# A Helical Minibinder Against a PemK-like Protein

The target was a PemK-like protein from Actinomycetes, and the sequence used may represent just one domain of it. The binder was a 74-residue miniprotein that faced it with two helices.

Target sequence: MSGHGRPTAEFARTIAYAPDLDGAADPGEIVWTWVPFEEDPQQGKDRPVLVVGRDGDHLLGLMLSSKDYHRGDSDWQSIGTGSWDADRRESFVRLDRVLTVEENGIRREGAVCESNRFDAVADVLRERFGWT

Starting binder: NKIVKEKLKILTALYVAYAEALDAIMFSSEYVVKQNPNASKKEIKEVYRIYREAMKPLKKEKAKVKKEIEKLSQ

Modelled complex:
Amino acid sequence: MSGHGRPTAEFARTIAYAPDLDGAADPGEIVWTWVPFEEDPQQGKDRPVLVVGRDGDHLLGLMLSSKDYHRGDSDWQSIGTGSWDADRRESFVRLDRVLTVEENGIRREGAVCESNRFDAVADVLRERFGWT
Amino acid sequence: NKIVKEKLKILTALYVAYAEALDAIMFSSEYVVKQNPNASKKEIKEVYRIYREAMKPLKKEKAKVKKEIEKLSQ
């Protein structure tokens, strides 16, 4: 499986903001996961991912990126700035693909998406991808 | 009606192809940067500029396809 995830509609389920920094990672928390490169799977990059749910033992997440070319792309949505980016750059989440992430392999630093921004993302998942 | 449904299938496939191409370009840029750990900030900025320019026409075509899908779905 590539690090690109799978179509977001395939994971449609109920989404609710619930970032609890105790215990398991919950919707609204931003976590880091290793994403291998297609060119050489022995290499990769730690990438921030917004948790939006679970599927069994795996977290479901939307990849973050701070690249400005995402602005104006309907498949990417701003979630503002926060502690997940040392340079405090505006970040975007990828709406059309969901990553399945093993919870045992994530890194957590307590970063949380603001509730207003998360709710806007959840609204898009409901309106465009069949989430509830 | 049947012709519209077939057109929607073709446009959806084209949309996915553009999205996959944009993914490949985006992740390739991160790989290139990883392969050049001693690159200056200026060199890294130039790599991202090149990739951004490569992505622009694909983003434009993807947006056009999405608008057409939306029109036919109404």

The site on the target spanned strands, loops and short helical stretches. It offered basic side chains (Lys45, Arg47, Lys67, Arg94, Arg128), acidic ones (Glu39, Asp40, Asp68, Asp73, Asp75), and aromatic or nonpolar surfaces (Phe37, Met63, Tyr69, Trp76).

All structures here were computed rather than measured, so every effect on binding should be read as a prediction. Each variant was made from, and compared with, the best design up to that point, called the baseline. Substitutions always refer to the binder.

## 1. Y48E

The Y48E variant was predicted to bind better than the starting design and became the baseline. In the binder's second helix, Tyr48 had rested against the target's Lys67, whereas glutamate formed a salt bridge with it. The binder's Glu30 also gained a salt bridge to the target's Arg47. A complementary charge appeared to suit Lys67 better than an aromatic ring did.

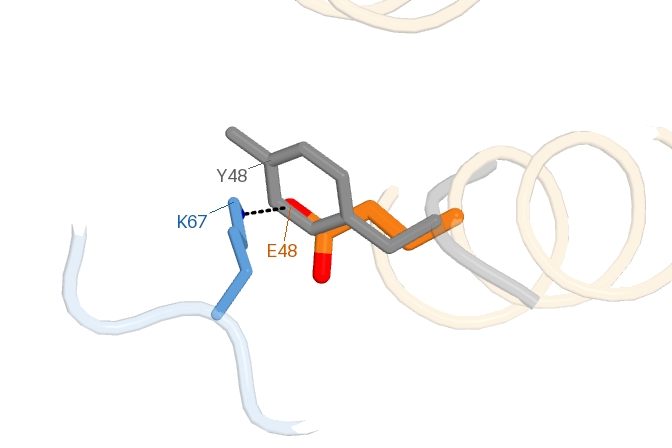
Y48E beside the target's Lys67, with the old side chain in gray, the new one in orange and the target in blue. Throughout, dashed lines are the polar contacts of just the one model drawn; the text follows the consensus of the predictions, so the two can differ.

## 2. M26Q

With M26Q, predicted binding was worse, and the baseline stood. Met26, in the binder's first helix, had lain against the target's Tyr69 and Trp76. The variant could not be placed reliably, so its contacts were unknown. Glutamine is close to methionine in size, but its polar amide may have been a poor partner for those rings.

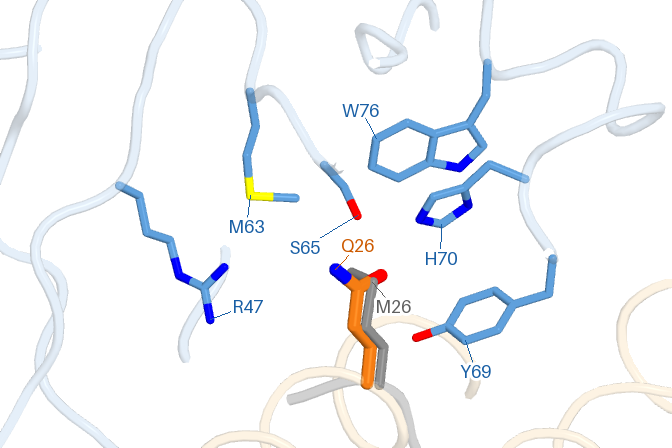
M26Q with nearby target residues, including Met63, Tyr69, His70 and Trp76.

## 3. S73K

S73K left predicted binding essentially unchanged and was not kept. Neither serine nor lysine at this position, near the end of the binder's second helix, made lasting contact with the target. The added charge apparently had nothing to engage.

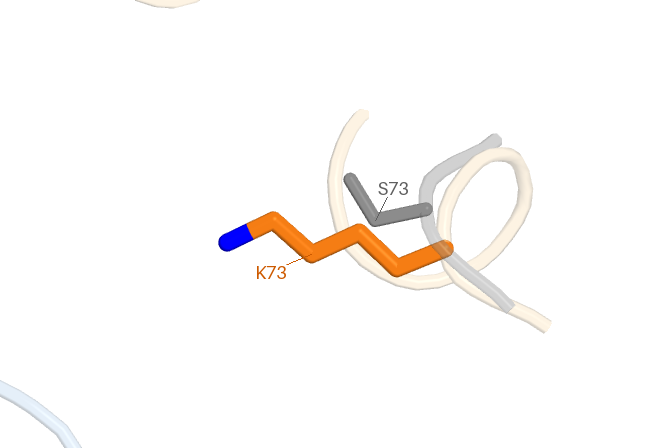
S73K, with no target residue near enough to be drawn.

## 4. E30D, Y51A and K66Q

Together, E30D, Y51A and K66Q were predicted to bind better, and all three entered the baseline. The shorter Asp30 preserved the first helix's salt bridges to the target's Lys45 and Arg47. In the second helix, position 51 stayed clear of the target before and after. Lys66 had touched the target's Ser74 while lying near the similarly charged Arg128; neutral Gln66 hydrogen-bonded to Ser74 instead.

The binder also gained hydrogen bonds from Asp23 to the target's His4 and from Lys59 to the backbone of the target's Arg71. Relief of repulsion was a plausible contributor, but no substitution could be credited alone.

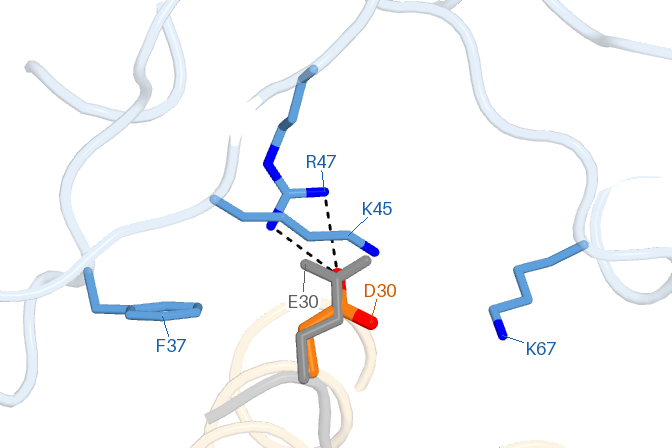
E30D among the target's Phe37, Lys45, Arg47 and Lys67.

## 5. F27Y, K59Q and Q66M

The combination of F27Y, K59Q and Q66M was predicted to bind about as well as the baseline, which was retained. Tyr27 kept phenylalanine's contacts with the target's His4, Arg47 and Met63 and added a hydrogen bond to the Gly3 backbone. Gln59 still bonded to the backbone of the target's Tyr69, but exchanged the Arg71 backbone for Asp73. Met66 gave up the bond to the target's Ser74 and only grazed Arg128, while the binder's Asp23 lost its bond to His4. These changes may have offset one another, or each may have mattered little.

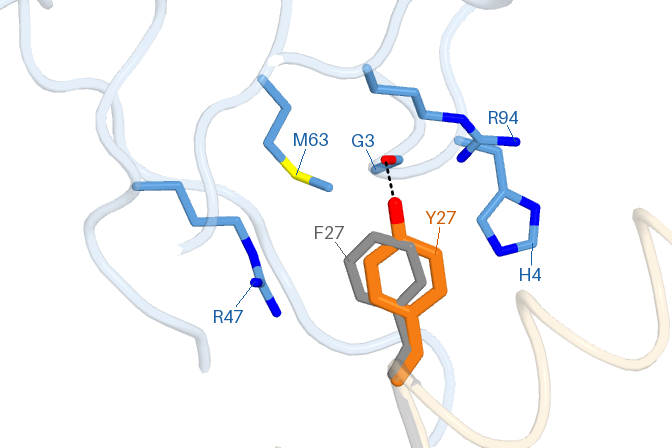
F27Y with the target's Gly3, His4, Arg47, Met63 and Arg94.

## 6. R52Q

R52Q was predicted to bind worse and was discarded. Arg52, in the binder's second helix, had paired with the target's Asp68 and leaned on Tyr69; glutamine kept only the ring contact. The binder's Lys59 gained a salt bridge to the target's Asp73 but lost its bond to the Arg71 backbone, and the binder's Asp23 lost its bond to His4. With several changes at once, the decline could not be pinned on the missing Asp68 pairing.

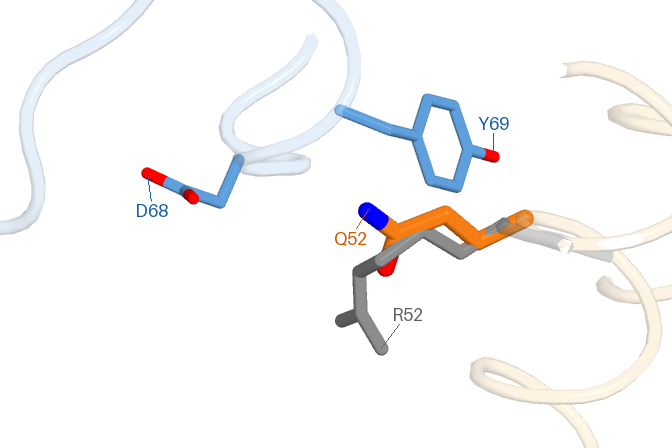
R52Q next to the target's Asp68 and Tyr69.

## 7. D30N

Predicted binding was also worse with D30N, so aspartate stayed. Asparagine has nearly the same shape but no charge. In place of salt bridges to the target's Lys45 and Arg47, it merely brushed Phe37, Arg47, Lys67 and Tyr69. Neighboring contacts shifted too, with the binder's Phe27 leaving the target's Arg47. The comparison suggested that this basic patch favored the negative charge itself.

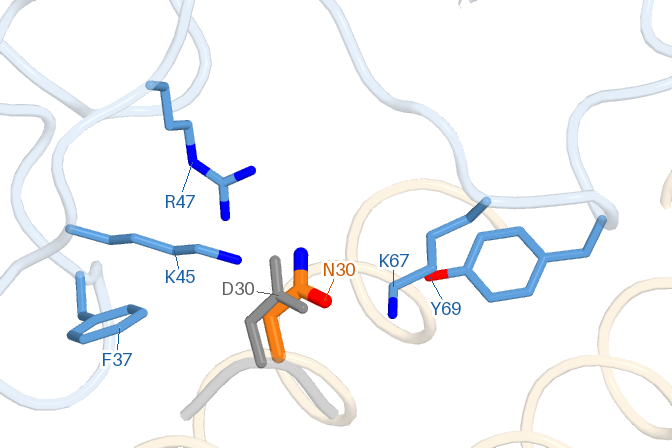
D30N amid the target's Phe37, Lys45, Arg47, Lys67 and Tyr69.

## 8. D30R

The D30R variant was predicted to bind far worse and was dropped. No dependable binding arrangement emerged. Where aspartate had paired with the target's Lys45 and Arg47, arginine would bring both bulk and positive charge. The progression from aspartate through asparagine to arginine was consistent with attraction being first removed and then reversed.

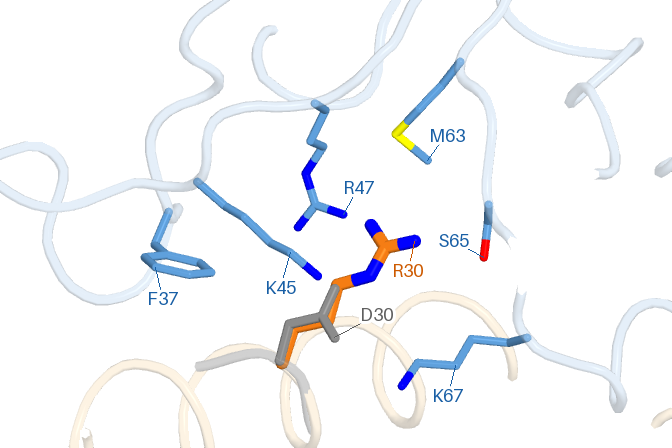
D30R laid onto the earlier design's pose, near the target's Phe37, Lys45, Arg47 and Lys67.

## 9. S28K, Y31L and K62L

Combining S28K, Y31L and K62L made predicted binding far worse, and none was adopted. In the baseline, Ser28 had skimmed the target's Glu39, Tyr31 had covered Phe37, Glu39 and Asp40, and Lys62 had formed salt bridges with Asp73 and Asp75. The variant's placement was too uncertain to interpret. Losing an aromatic face or a complementary charge could have been costly, but the effects could not be separated.

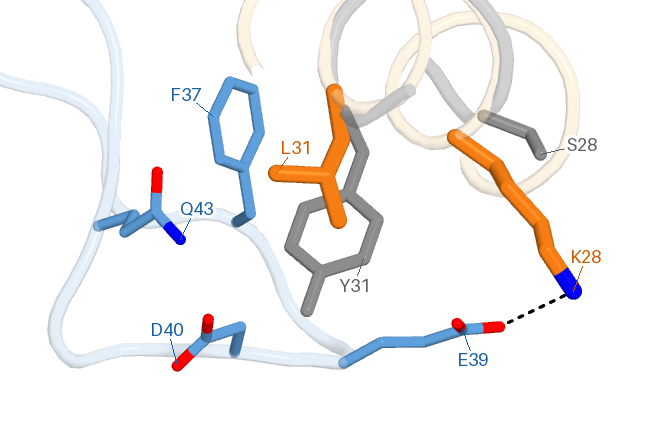
Y31L and S28K with the target's Phe37, Glu39, Asp40 and Gln43.

## 10. K62E

K62E alone was predicted to bind far worse, leaving the baseline in place. This second-helix lysine had paired with the target's Asp73 and Asp75, whereas glutamate sat near the negative charges of Asp75 and Asp96. The binder's Lys59 lost its bonds to the target backbone, and Met26 lost touch with the target's Tyr69. New polar contacts from the binder's Tyr15, Ser28 and Asp30 did not compensate. Repulsion from the acidic loop, in place of attraction, was the likely cause.

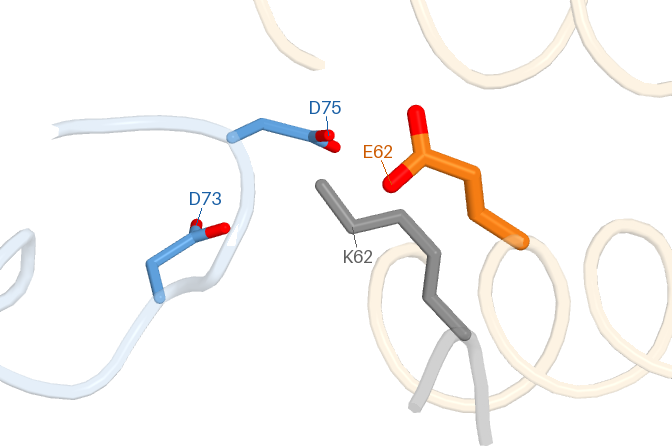
K62E facing the target's Asp73 and Asp75.

## 11. F27Y

On its own, F27Y made no appreciable difference to predicted binding, and phenylalanine was kept. Both rings met the target's His4, Arg47 and Met63. The Gly3 hydrogen bond of variant 5 did not recur, and the binder's Asp23 again lost its bond to His4. The shared ring seemed to supply the useful contact, with the hydroxyl merely tolerated.

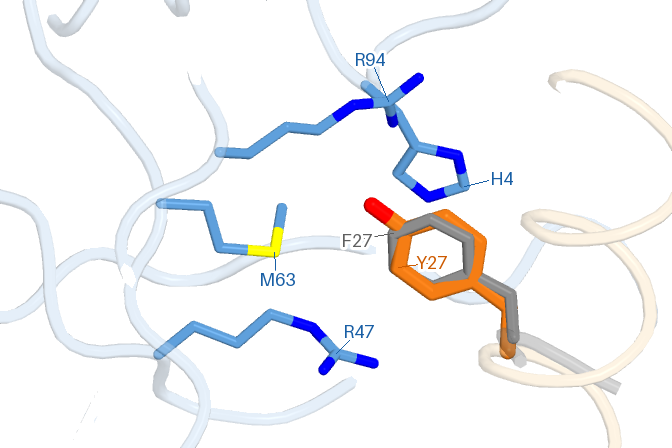
F27Y against the target's His4, Arg47, Met63 and Arg94.

## 12. K34F

The K34F variant was predicted to bind better and became the baseline. Lys34, in the binder's first helix, had touched the target's Phe37; phenylalanine contacted both Phe37 and Gln43. The gain came even though the binder's Gln35 lost its hydrogen bond to Gln43. A broad, nonpolar ring probably matched Phe37 better than a flexible, charged chain.

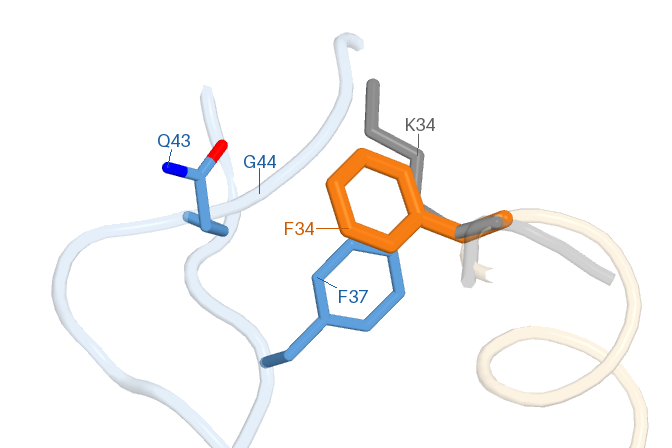
K34F near the target's Phe37, Gln43 and Gly44.

## 13. K59I

K59I improved predicted binding and was carried forward. Lysine had reached from the second helix to hydrogen-bond with the backbone of the target's Tyr69 and Arg71. Isoleucine could not, and settled against Asp73, while the binder's Gln66 gained a hydrogen bond to the target's Asp75. A compact side chain may have fitted this loop more snugly, although the contacts did not fully explain the gain.

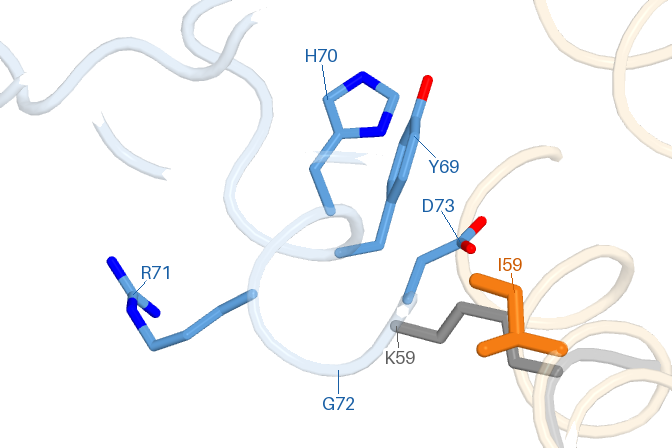
K59I alongside the target's Tyr69, His70, Arg71, Gly72 and Asp73.

## 14. M26Q

On the updated baseline, M26Q was predicted to bind far worse and was again rejected. This time the contacts could be read: methionine had rested on the target's Trp76, whereas glutamine lay against Tyr69. The binder's Gln66 also lost its bond to the target's Asp75. Together with variant 2, this pointed to a preference for nonpolar contact beside the tryptophan.

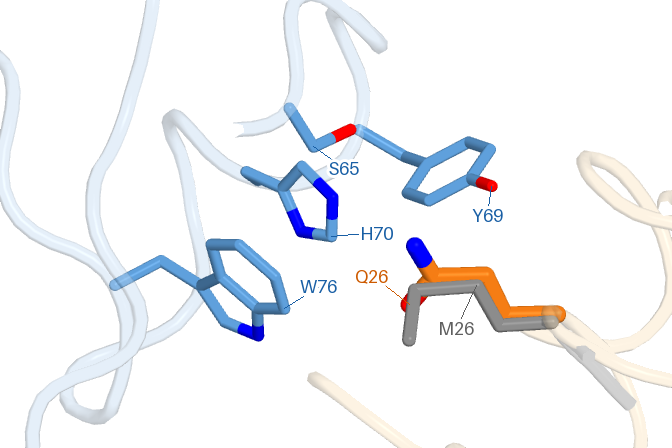
M26Q with the target's Ser65, Tyr69, His70 and Trp76.

## 15. Y15N, R52M and K62N

The variant carrying Y15N, R52M and K62N was predicted to bind far worse and was set aside. In the first helix, Asn15 lost tyrosine's hydrogen bond to the target's Asp75. Met52 kept contact with the target's Tyr69 but could not pair with Asp68. Asn62 only just reached the target's Asp75, where lysine had bridged both it and Asp73. A new bond from the binder's Ser28 to the target's Glu39 did not offset these losses. Reduced contact with the acidic loop fitted the K62E result, though no single substitution could be blamed.

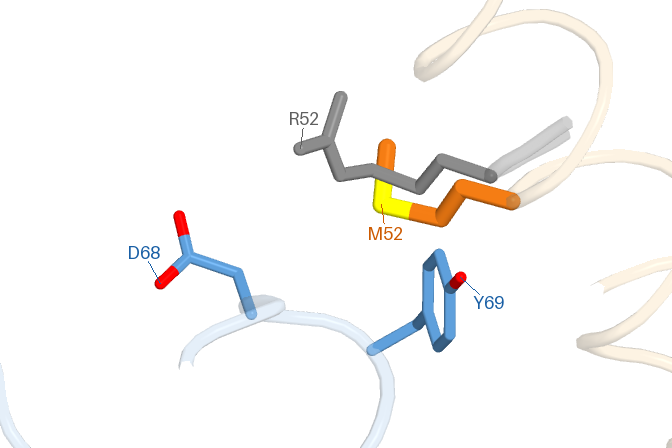
R52M beside the target's Asp68 and Tyr69.

## 16. R52E

With R52E, predicted binding stayed about the same, and arginine remained. Glutamate gave up the salt bridge to the target's Asp68 but still lay against Tyr69. The binder's Ile59 also came to touch Tyr69, while Gln66 lost its bond to the target's Asp75. The Asp68 pairing therefore looked dispensable, at least in this baseline. The contacts did not explain why glutamate was tolerated when glutamine had not been.

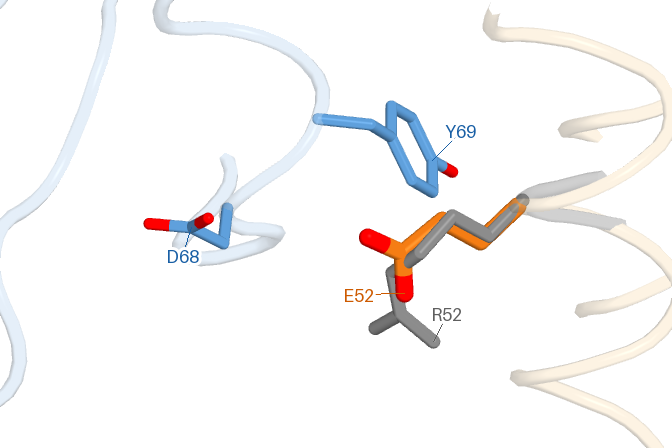
R52E with the target's Asp68 and Tyr69.

## 17. Y15K, Y31W and A63N

Introduced together, Y15K, Y31W and A63N were predicted to bind better and formed the new baseline. Lys15 replaced a hydrogen bond to the target's Asp75 with a salt bridge, albeit near the positive Arg128. Trp31 spread a larger ring over the same target residues as tyrosine: Phe37, Glu39 and Asp40. In the second helix, Ala63 had made no persistent contact, but Asn63 hydrogen-bonded to the target's Ser74 and to the Gly72 and Ser74 backbone. The binder's Gln66 moved from the target's Ser74 and Asp75 to Arg128. Any of these changes could have helped, and the gain belonged to the set.

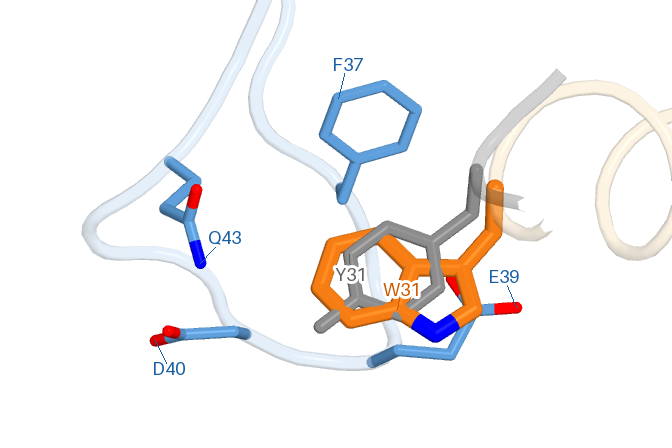
Y31W over the target's Phe37, Glu39, Asp40 and Gln43.

## 18. M26P, N63R and Q66Y

M26P, N63R and Q66Y together were predicted to bind far worse, and the baseline was kept. No trustworthy complex was obtained. In the baseline, Met26 had contacted the target's Tyr69 and Trp76, Asn63 had bonded to Gly72 and Ser74, and Gln66 had bonded to Arg128. Proline tends to disrupt helices, and the bulkier arginine and tyrosine may have crowded the interface, but their individual effects were unresolved.

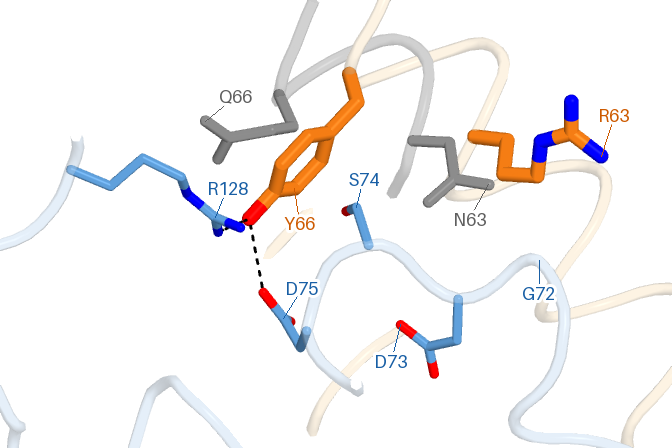
N63R and Q66Y near the target's Gly72, Asp73, Ser74, Asp75 and Arg128.

## The final design

Variant 17 was the best overall. It carried Y15K, E30D, Y31W, K34F, Y48E, Y51A, K59I, A63N and K66Q, had a confidently modeled interface, and was predicted to bind far better than the starting design.

Final binder: NKIVKEKLKILTALKVAYAEALDAIMFSSDWVVFQNPNASKKEIKEVERIAREAMKPLIKEKNKVQKEIEKLSQ

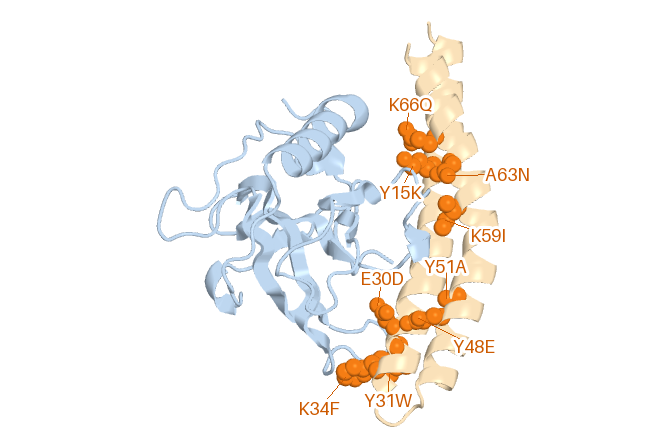
The whole final complex, with the target in pale blue, the binder in pale orange and the side chains that differ from the start as orange spheres.

## What the target wants from a binder

The predictions favored matching charge patch by patch. Binder positions 30 and 48 did best with acids facing the target's basic Lys45, Arg47 and Lys67, while position 62 called for a positive charge facing Asp73 and Asp75. The binder's Asp23 also stayed paired with the target's Arg94, though it was never varied.

Nonpolar contact was favored from the binder's Met26 to the target's Trp76 and Tyr69, from Phe34 to the target's Phe37, and from Ile59 to the loop at Asp73. Either phenylalanine or tyrosine served at binder position 27. The binder's Lys15, Trp31, Asn63 and Gln66 completed the interface, but were supported only as parts of combinations. Position 52 accepted either charge, though glutamine fared worse.

The predictions argued most clearly against reversing the charge at binder position 30 or 62, neutralizing position 30, or replacing Met26 with polar glutamine.